# Designing a minibinder against a DUF7079 family protein

The target is a DUF7079 family protein from *Reinekea marina*.

Target sequence: MMMSQINLNKRKPVWVALSDLFLDTDVTRYYENIVRVCVESDYSPEEIRLILFDEVAPAVSKNLLSVAGEWSGFDKGWLIEEIIRGIRRKKPFFGFLNKWTKTIGIKHYLKEHWSVLEPRIVALRDGA

Starting binder sequence: DDEDDISQTIFALRVARQFLLELKEEYPSLRKEIEKLIKRLDKLEKEIIDKKKIDKKETIKIFKEADKFKDKAEEISKQ

This is the structural model for those sequences.
């Protein structure tokens, strides 16, 4: 992904909202906000899925380590800088891993969350 | 290897582990082989966490083996 092709004003709110799925808490309380931000964005559900797995997850996945500790919310400045750093990093090894996780990950790792979020996004866009 | 690279690799390994667990339950004829791969995956994850160093060759091999099980499962489903 090239940084020159990303509209940061459009992308940053989506990054922040999606990052809440990675907090060490009951993240279902954030679903309403995540849906609202995604619906208000210009991104398709498929684009949002790719943003989640290619950009947000690599930046914040350390919260999945049991030692890393708990977050009540990622600092927005830190989060945005970490995501940008990850996008600029071009290592073939991680390209291989990211490609694999986005083809499998939604079905098996985040399926509970995505199965709730995607239909709500689609429904609200159709009603809007 | 820095913490971001380690975290990204551990995340991918956990996604692969979940996939293999589900495949193991759905395809009993592959269970024993899949369990061996899961043990190998768990050993790799522990080594990466303990040493803060990513064995990239072993990581790639594990994901390639997971793809082979995906292909085998698809062949079984065609019968």
């Amino acid at each position: 992904m090239m940084m020159s092709q990303i509209n940061l004003n459009k992308r940053k709110p989506v990054w922040v909202a999606l990052s809440d799925l990675f907090l060490d808490t009951d993240v279902t309380r954030y679903y309403e906000n995540i849906v609202r931000v995604c619906v208000e964005s210009d991104y398709s559900p498929e684009e949002i899925r790719l943003i989640l797995f290619d950009e947000v997850a690599p930046a914040v996945s350390k919260n999945l380590l049991s030692v890393a500790g708990e977050w009540s919310g990622f600092d927005k400045g830190w989060l945005i800088e970490e995501i940008i750093r990850g996008i600029r990093r071009k290592k073939p090894f991680f390209g291989f891993l990211n490609k694999w996780t986005k083809t499998i990950g939604i079905k098996h790792y985040l399926k509970e969350h995505w199965s709730v979020l995607e239909p709500r996004i689609v429904a609200l866009r159709d009603g809007a | 290897d820095d913490e971001d690279d380690i975290s990204q690799t551990i995340f991918a390994l956990r996604v692969a582990r979940q996939f293999l667990l589900e495949l193991k339950e759905e395809y009993p004829s592959l269970r024993k082989e899949i369990e061996k791969l899961i043990k190998r995956l768990d050993k790799l994850e522990k080594e990466i966490i303990d040493k803060k160093k990513i064995d990239k060759k072993e990581t790639i091999k594990i994901f390639k083996e997971a793809d082979k099980f995906k292909d085998k499962a698809e062949e079984i489903s065609k019968q």

None of these binders has been made or assayed, so all structures and outcomes are computed predictions.

## Candidate 1

The first replacement is alanine 12 to tyrosine, in binder helix 1, where alanine touches target Leu97. It is predicted to be beneficial, and this candidate becomes the current lead. Tyrosine keeps that contact, reaches target Thr101 and hydrogen-bonds to Asn98, probably filling space that alanine leaves empty.

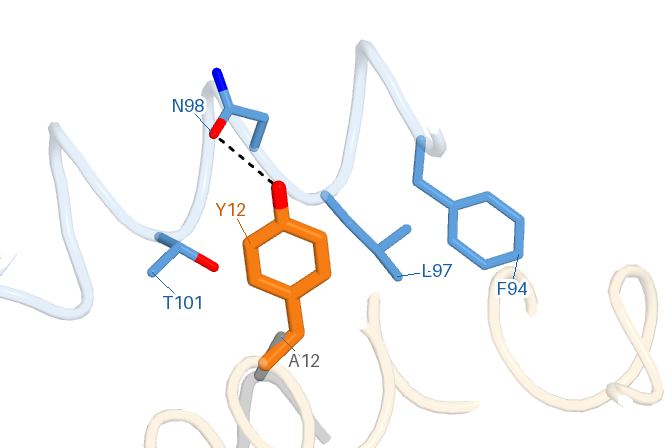
Alanine 12 (gray) to tyrosine (orange), with target Leu97, Asn98 and Thr101 (blue). In every panel, a dashed line is a polar contact in that particular model; the text counts only contacts that most of the models share.

## Candidate 2

Helix 1 takes serine 7 to asparagine and glutamine 8 to serine. The old residues touch target Lys62 and hydrogen-bond to Arg89, respectively. The pair is predicted to be strongly deleterious. No reliable binding arrangement emerges, leaving the cause unclear.

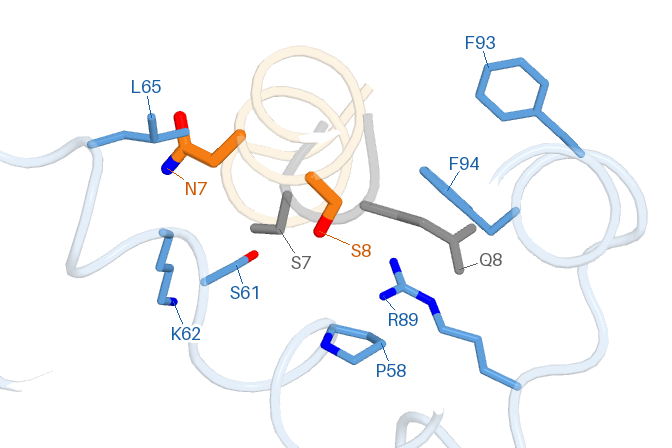
Serine 7 to asparagine and glutamine 8 to serine, with target Lys62 and Arg89.

## Candidate 3

This candidate combines glutamine 18 to arginine and glutamate 22 to lysine in helix 1 with aspartate 67 to glutamate in helix 3. The glutamine touches target Tyr109, while the acids hydrogen-bond to His108 and Trp100, respectively. The predicted effect is deleterious. Arginine meets target Leu65, the new glutamate meets Ile104, and lysine finds no lasting partner. Losing both hydrogen bonds may contribute.

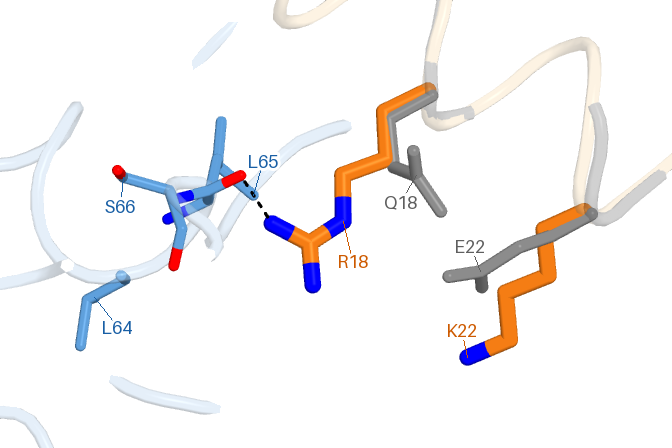
Glutamine 18 to arginine and glutamate 22 to lysine, with target Leu64, Leu65 and Ser66, the old binder overlaid on the new pose.

## Candidate 4

The replacements are aspartate 4 to lysine in helix 1 and isoleucine 54 to alanine in a loop. Aspartate forms salt bridges with target Lys62 and Arg85; isoleucine touches Phe93 and Phe94. The combination is predicted to be neutral and is not kept. Lysine pairs with target Glu82 and touches Arg89, perhaps offsetting the lost bridges and loop contacts.

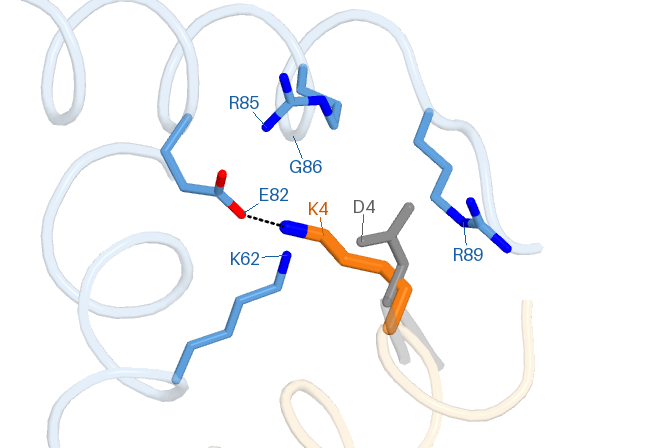
Aspartate 4 to lysine, with target Lys62, Glu82, Arg85 and Arg89.

## Candidate 5

Helix 3 receives lysine 56 to glutamate, isoleucine 60 to glutamine and lysine 70 to histidine. Between them, the originals touch target Phe93, Phe94 and Ile104. Predicted to be beneficial, all three enter the current lead. Glutamate and glutamine rest against target Phe93, histidine retains Ile104, and binder Asp4 gains a salt bridge to target Arg89. The contacts offer no clear explanation.

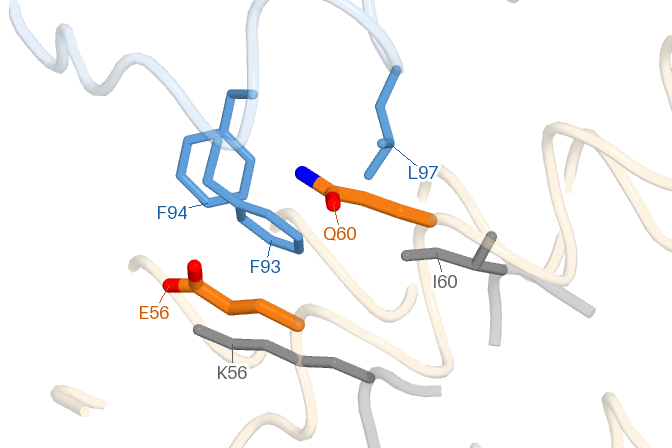
Lysine 56 to glutamate and isoleucine 60 to glutamine, with target Phe93 and Phe94.

## Candidate 6

Three replacements fall in helix 1: aspartate 5 to tyrosine, phenylalanine 11 to tyrosine and arginine 14 to histidine. Aspartate pairs with target Arg89 and Lys91, phenylalanine sits among Phe53, Ala57, Pro58 and Tyr109, and arginine grazes Leu64 and Leu65. The set is predicted to be strongly deleterious. The binder cannot be placed reliably; lost salt bridges or a hydroxyl in a nonpolar pocket might be responsible.

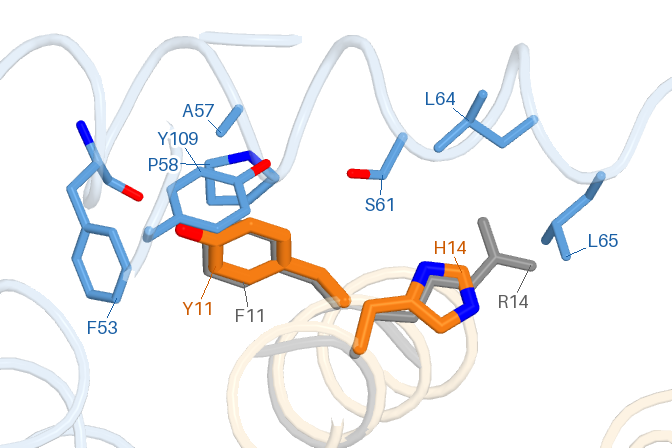
Phenylalanine 11 to tyrosine and arginine 14 to histidine, overlaid on the earlier pose, with target Phe53, Leu64 and Tyr109.

## Candidate 7

Valine 15 to serine accompanies glutamate 22 to aspartate in helix 1. Valine nestles against target Phe53, Thr101, Gly105 and Tyr109, while glutamate hydrogen-bonds to His108. A strongly deleterious effect is predicted. Both new residues only skim the target, suggesting that serine is too small and polar, aspartate too short, or both.

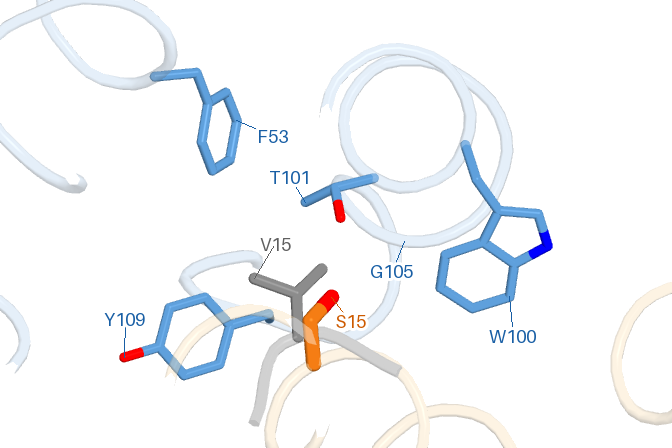
Valine 15 to serine, with target Phe53, Thr101, Gly105 and Tyr109.

## Candidate 8

The sole replacement is aspartate 4 to tyrosine. Aspartate pairs with target Lys62, Arg85 and Arg89, despite lying near the like-charged Glu82. The change is predicted to be strongly deleterious. Tyrosine lies along target Glu82, Arg85, Gly86 and Arg89 and hydrogen-bonds to the Gly86 backbone, which in this setting apparently fails to make up for three salt bridges.

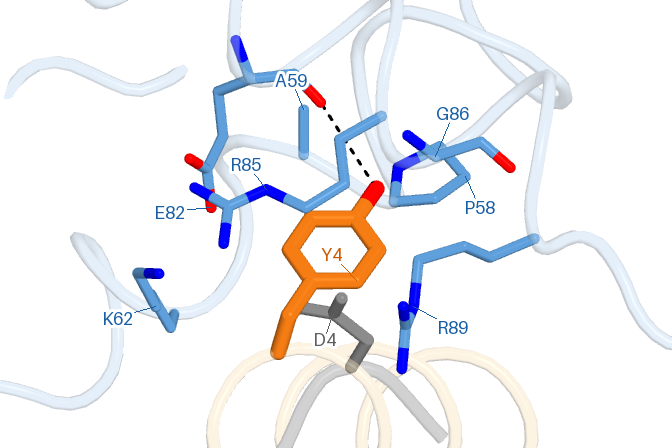
Aspartate 4 to tyrosine, with target Glu82, Arg85, Gly86 and Arg89.

## Candidate 9

Glutamate 22 to methionine alters the residue that touches and hydrogen-bonds to target His108. The prediction is strongly deleterious. There is no dependable model of the complex, but methionine is a poor hydrogen-bond acceptor, so the missing carboxylate is a plausible cause.

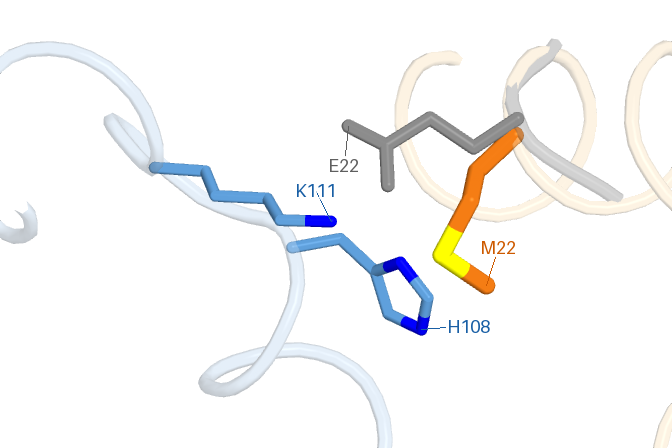
Glutamate 22 to methionine, overlaid on the earlier pose, with target His108 and Lys111.

## Candidate 10

Helix 3 takes alanine 66 to valine and aspartate 67 to glutamate. Alanine brushes target Trp100, and aspartate hydrogen-bonds to it. Together they are predicted to be strongly deleterious. The binder's placement is uncertain, so crowding of the tryptophan by larger side chains is only a guess.

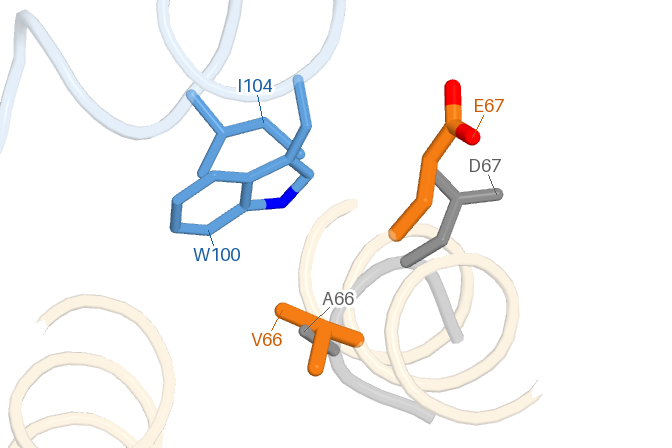
Alanine 66 to valine and aspartate 67 to glutamate, with target Trp100 and Ile104.

## Candidate 11

This candidate carries glutamine 18 to glutamate, isoleucine 54 to leucine and alanine 66 to histidine. The originals touch target His108, Phe93 and, lightly, Trp100, respectively. The predicted outcome is strongly deleterious. Without a trustworthy pose, the contacts cannot explain why.

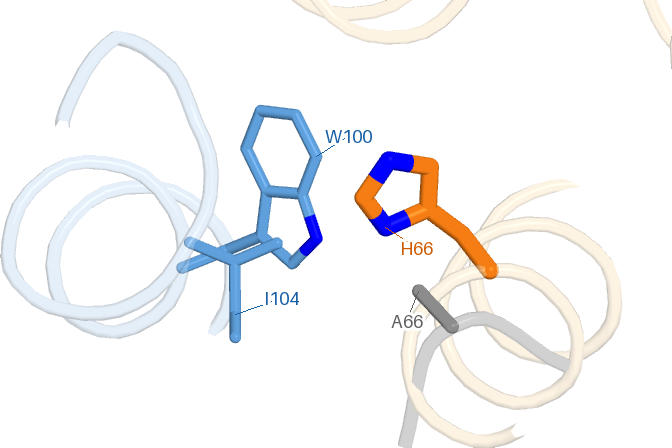
Alanine 66 to histidine, with target Trp100 and Ile104.

## Candidate 12

Aspartate 4 to tyrosine is paired with glutamine 8 to arginine. Aspartate forms salt bridges with target Lys62, Arg85 and Arg89, and glutamine touches Phe94. The pair is predicted to be beneficial and joins the current lead.

Tyrosine now reaches target Pro58 and Ala59 as well as Glu82, Gly86 and Arg89. Arginine touches target Phe94 and Pro58, with a backbone-to-backbone hydrogen bond to the latter. Binder Ser7 also gains a hydrogen bond to that proline's backbone, and binder Asp2 pairs with target Arg85. Only the arginine distinguishes this design from candidate 8, so it probably helps seat this end of helix 1, although its effect without the tyrosine is unknown.

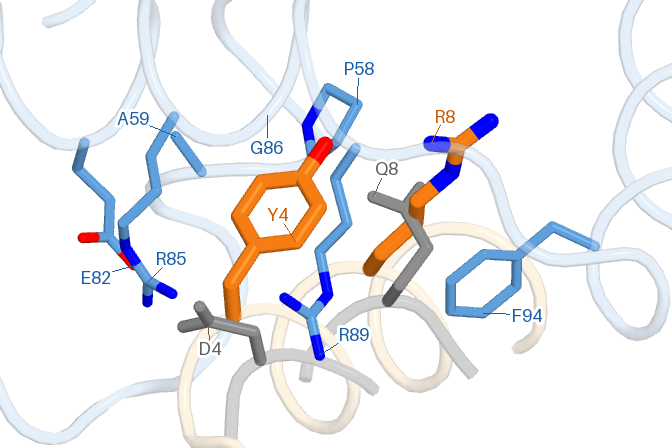
Aspartate 4 to tyrosine and glutamine 8 to arginine, with target Pro58, Ala59, Arg89 and Phe94.

## Candidate 13

Helix 1 receives isoleucine 6 to phenylalanine and phenylalanine 19 to tryptophan. Position 6 touches target Lys62, and position 19 meets Trp100, Ile104 and His108. These replacements are predicted to be strongly deleterious. Position 6 loses its contact, while tryptophan gains no partners; either that loss or a poorer fit of the larger ring could matter.

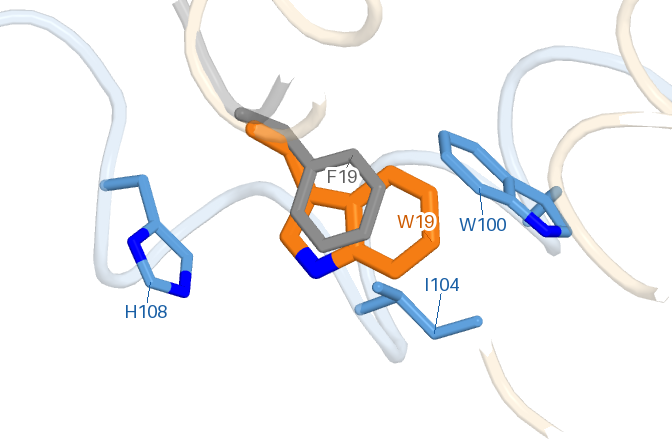
Phenylalanine 19 to tryptophan, with target Trp100, Ile104 and His108.

## Candidate 14

Phenylalanine 11 to leucine changes the residue lodged among target Phe53, Ala57, Pro58 and Tyr109. Its predicted effect is strongly deleterious. Leucine keeps three partners and adds target Ser61 but loses Phe53, suggesting that the pocket needs the ring's reach and shape as well as its hydrophobicity.

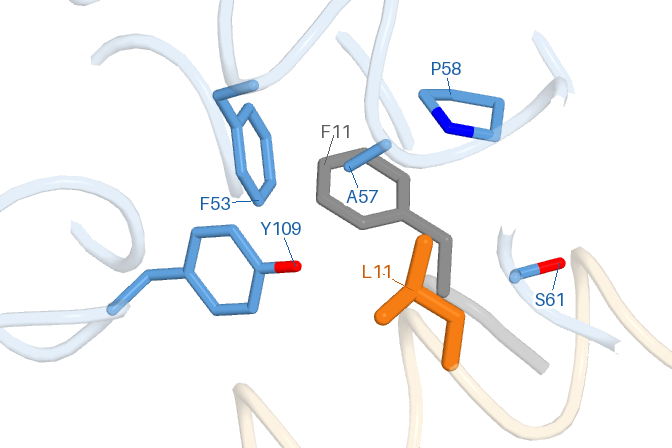
Phenylalanine 11 to leucine, with target Phe53, Ala57, Pro58 and Tyr109.

## Candidate 15

The replacements, all in helix 1, are aspartate 5 to glutamine, threonine 9 to methionine and glutamine 18 to histidine. Aspartate pairs with target Arg89 and Lys91, threonine grazes Phe93 and Phe94, and glutamine touches His108. The trio is predicted to be strongly deleterious. Position 5 trades its salt bridges for a hydrogen bond to the target Arg89 backbone, methionine meets Phe94, and histidine has no stable partner. Binder Asp2 also loses its bridge to target Arg85, so reduced charge pairing may contribute.

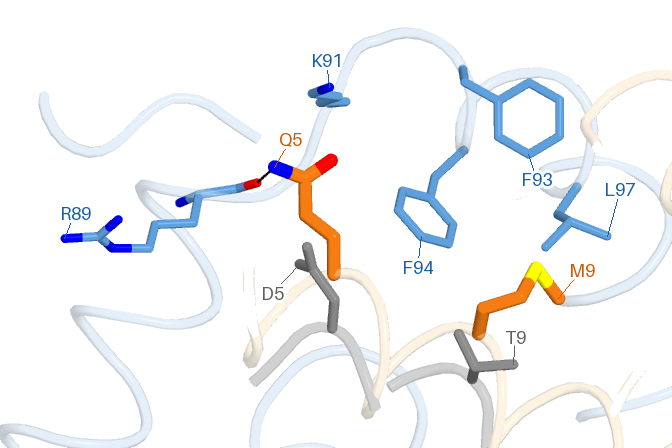
Aspartate 5 to glutamine and threonine 9 to methionine, with target Arg89, Lys91 and Phe94.

## Candidate 16

Tyrosine 4 to glycine comes with glutamate 22 to asparagine. Tyrosine touches target Pro58, Ala59, Glu82, Gly86 and Arg89; glutamate engages His108 and Lys111. The result is predicted to be strongly deleterious. Glycine scarcely reaches the target, and asparagine keeps the hydrogen bond to target His108 without the Lys111 salt bridge. Lost packing, lost charge and glycine's tendency to loosen helices could all contribute.

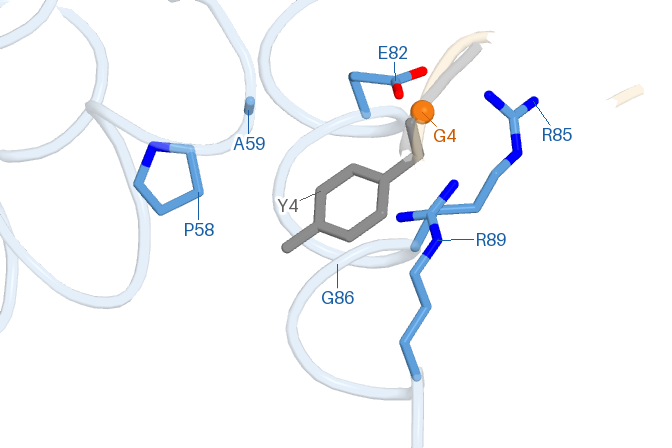
Tyrosine 4 to glycine, with target Pro58, Glu82 and Arg89.

## Candidate 17

This candidate joins tyrosine 4 to phenylalanine with lysine 64 to alanine in helix 3. Tyrosine spans the target helices bearing Pro58 and Gly86, while lysine brushes Phe96. A deleterious effect is predicted. Phenylalanine touches target Glu82, Arg85, Gly86 and Arg89 but leaves Pro58 and Ala59, and alanine makes no lasting contact. The hydroxyl may help position the ring, though the second replacement clouds that reading.

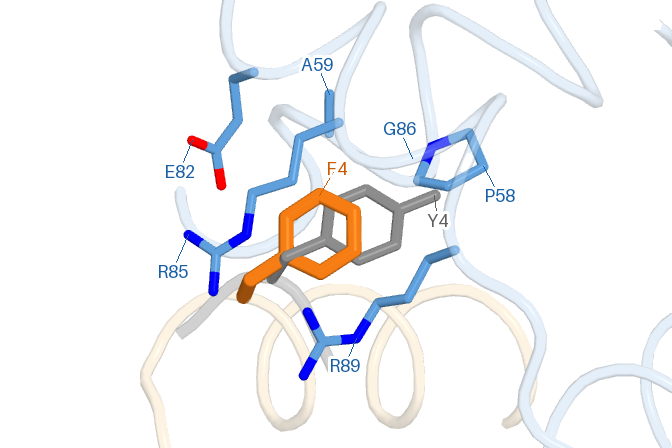
Tyrosine 4 to phenylalanine, with target Pro58, Ala59, Arg85 and Gly86.

## Candidate 18

Helix 1 takes serine 7 to alanine, arginine 8 to isoleucine and tyrosine 12 to histidine. The first two hydrogen-bond to the target backbone around Pro58; tyrosine touches target Phe94, Leu97, Asn98 and Thr101. The combination is predicted to be strongly deleterious. Histidine hydrogen-bonds to target Asn98 and Thr101 but loses Phe94. Alanine and isoleucine still touch the target but lack the backbone bonds, a likely part of the cost.

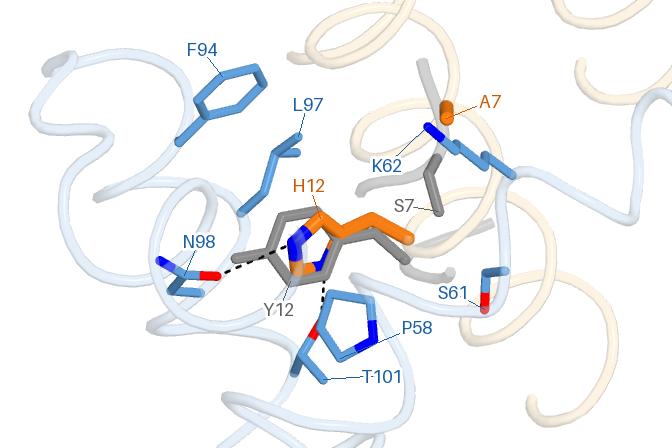
Tyrosine 12 to histidine and serine 7 to alanine, with target Pro58, Lys62, Asn98 and Thr101.

## Candidate 19

Helix 3 receives glutamine 60 to alanine and phenylalanine 63 to threonine. Glutamine touches target Phe93, and phenylalanine covers Phe96, Leu97, Trp100 and Thr101. The pair is predicted to be strongly deleterious. Only threonine's contact with target Leu97 remains, probably leaving a hydrophobic patch poorly covered.

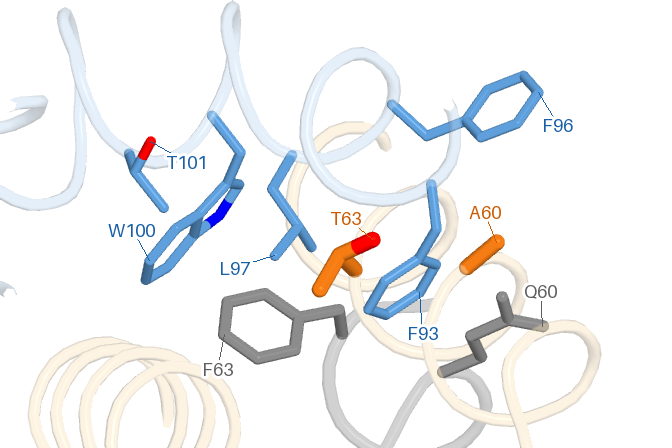
Glutamine 60 to alanine and phenylalanine 63 to threonine, with target Phe93, Phe96, Leu97 and Trp100.

## Final design

Candidate 12, which retains the replacements from candidates 1 and 5, is the best overall. Together its six replacements are predicted to be strongly beneficial relative to the start, and its interface is modelled with confidence.

Final sequence: DDEYDISRTIFYLRVARQFLLELKEEYPSLRKEIEKLIKRLDKLEKEIIDKKKIDEKETQKIFKEADKFHDKAEEISKQ

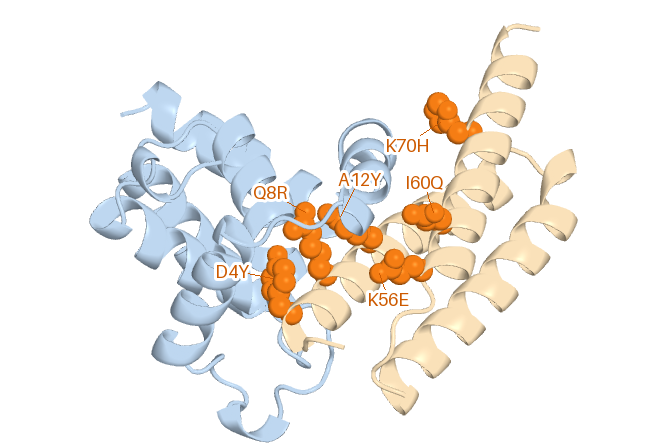
The final complex, with the target pale blue, the binder pale orange and side chains that differ from the start as orange spheres.

## What this target wants from a binder

The predictions favor a hydrophobic, largely aromatic center. Binder Phe11 and Val15 sit against target Phe53 and Tyr109, binder Tyr12 hydrogen-bonds to target Asn98, and binder Phe19 and Phe63 meet target Trp100.

Around this center, they favor acids: binder Asp2 and Asp5 at the basic patch of target Arg85, Arg89 and Lys91, binder Glu22 at target His108 and Lys111, and binder Asp67 at target Trp100. Binder Ser7 supplies a small hydrogen-bonding side chain for the target backbone, and binder Tyr4 is favored only alongside Arg8.

Single replacements support Phe11, Tyr12 and Glu22 most directly, and argue against leucine at 11 or methionine at 22. Less certainly, since the changes come in groups, the predictions disfavor shrinking binder positions 15 and 63, enlarging 19, 66 and 67, or removing the charge at 5.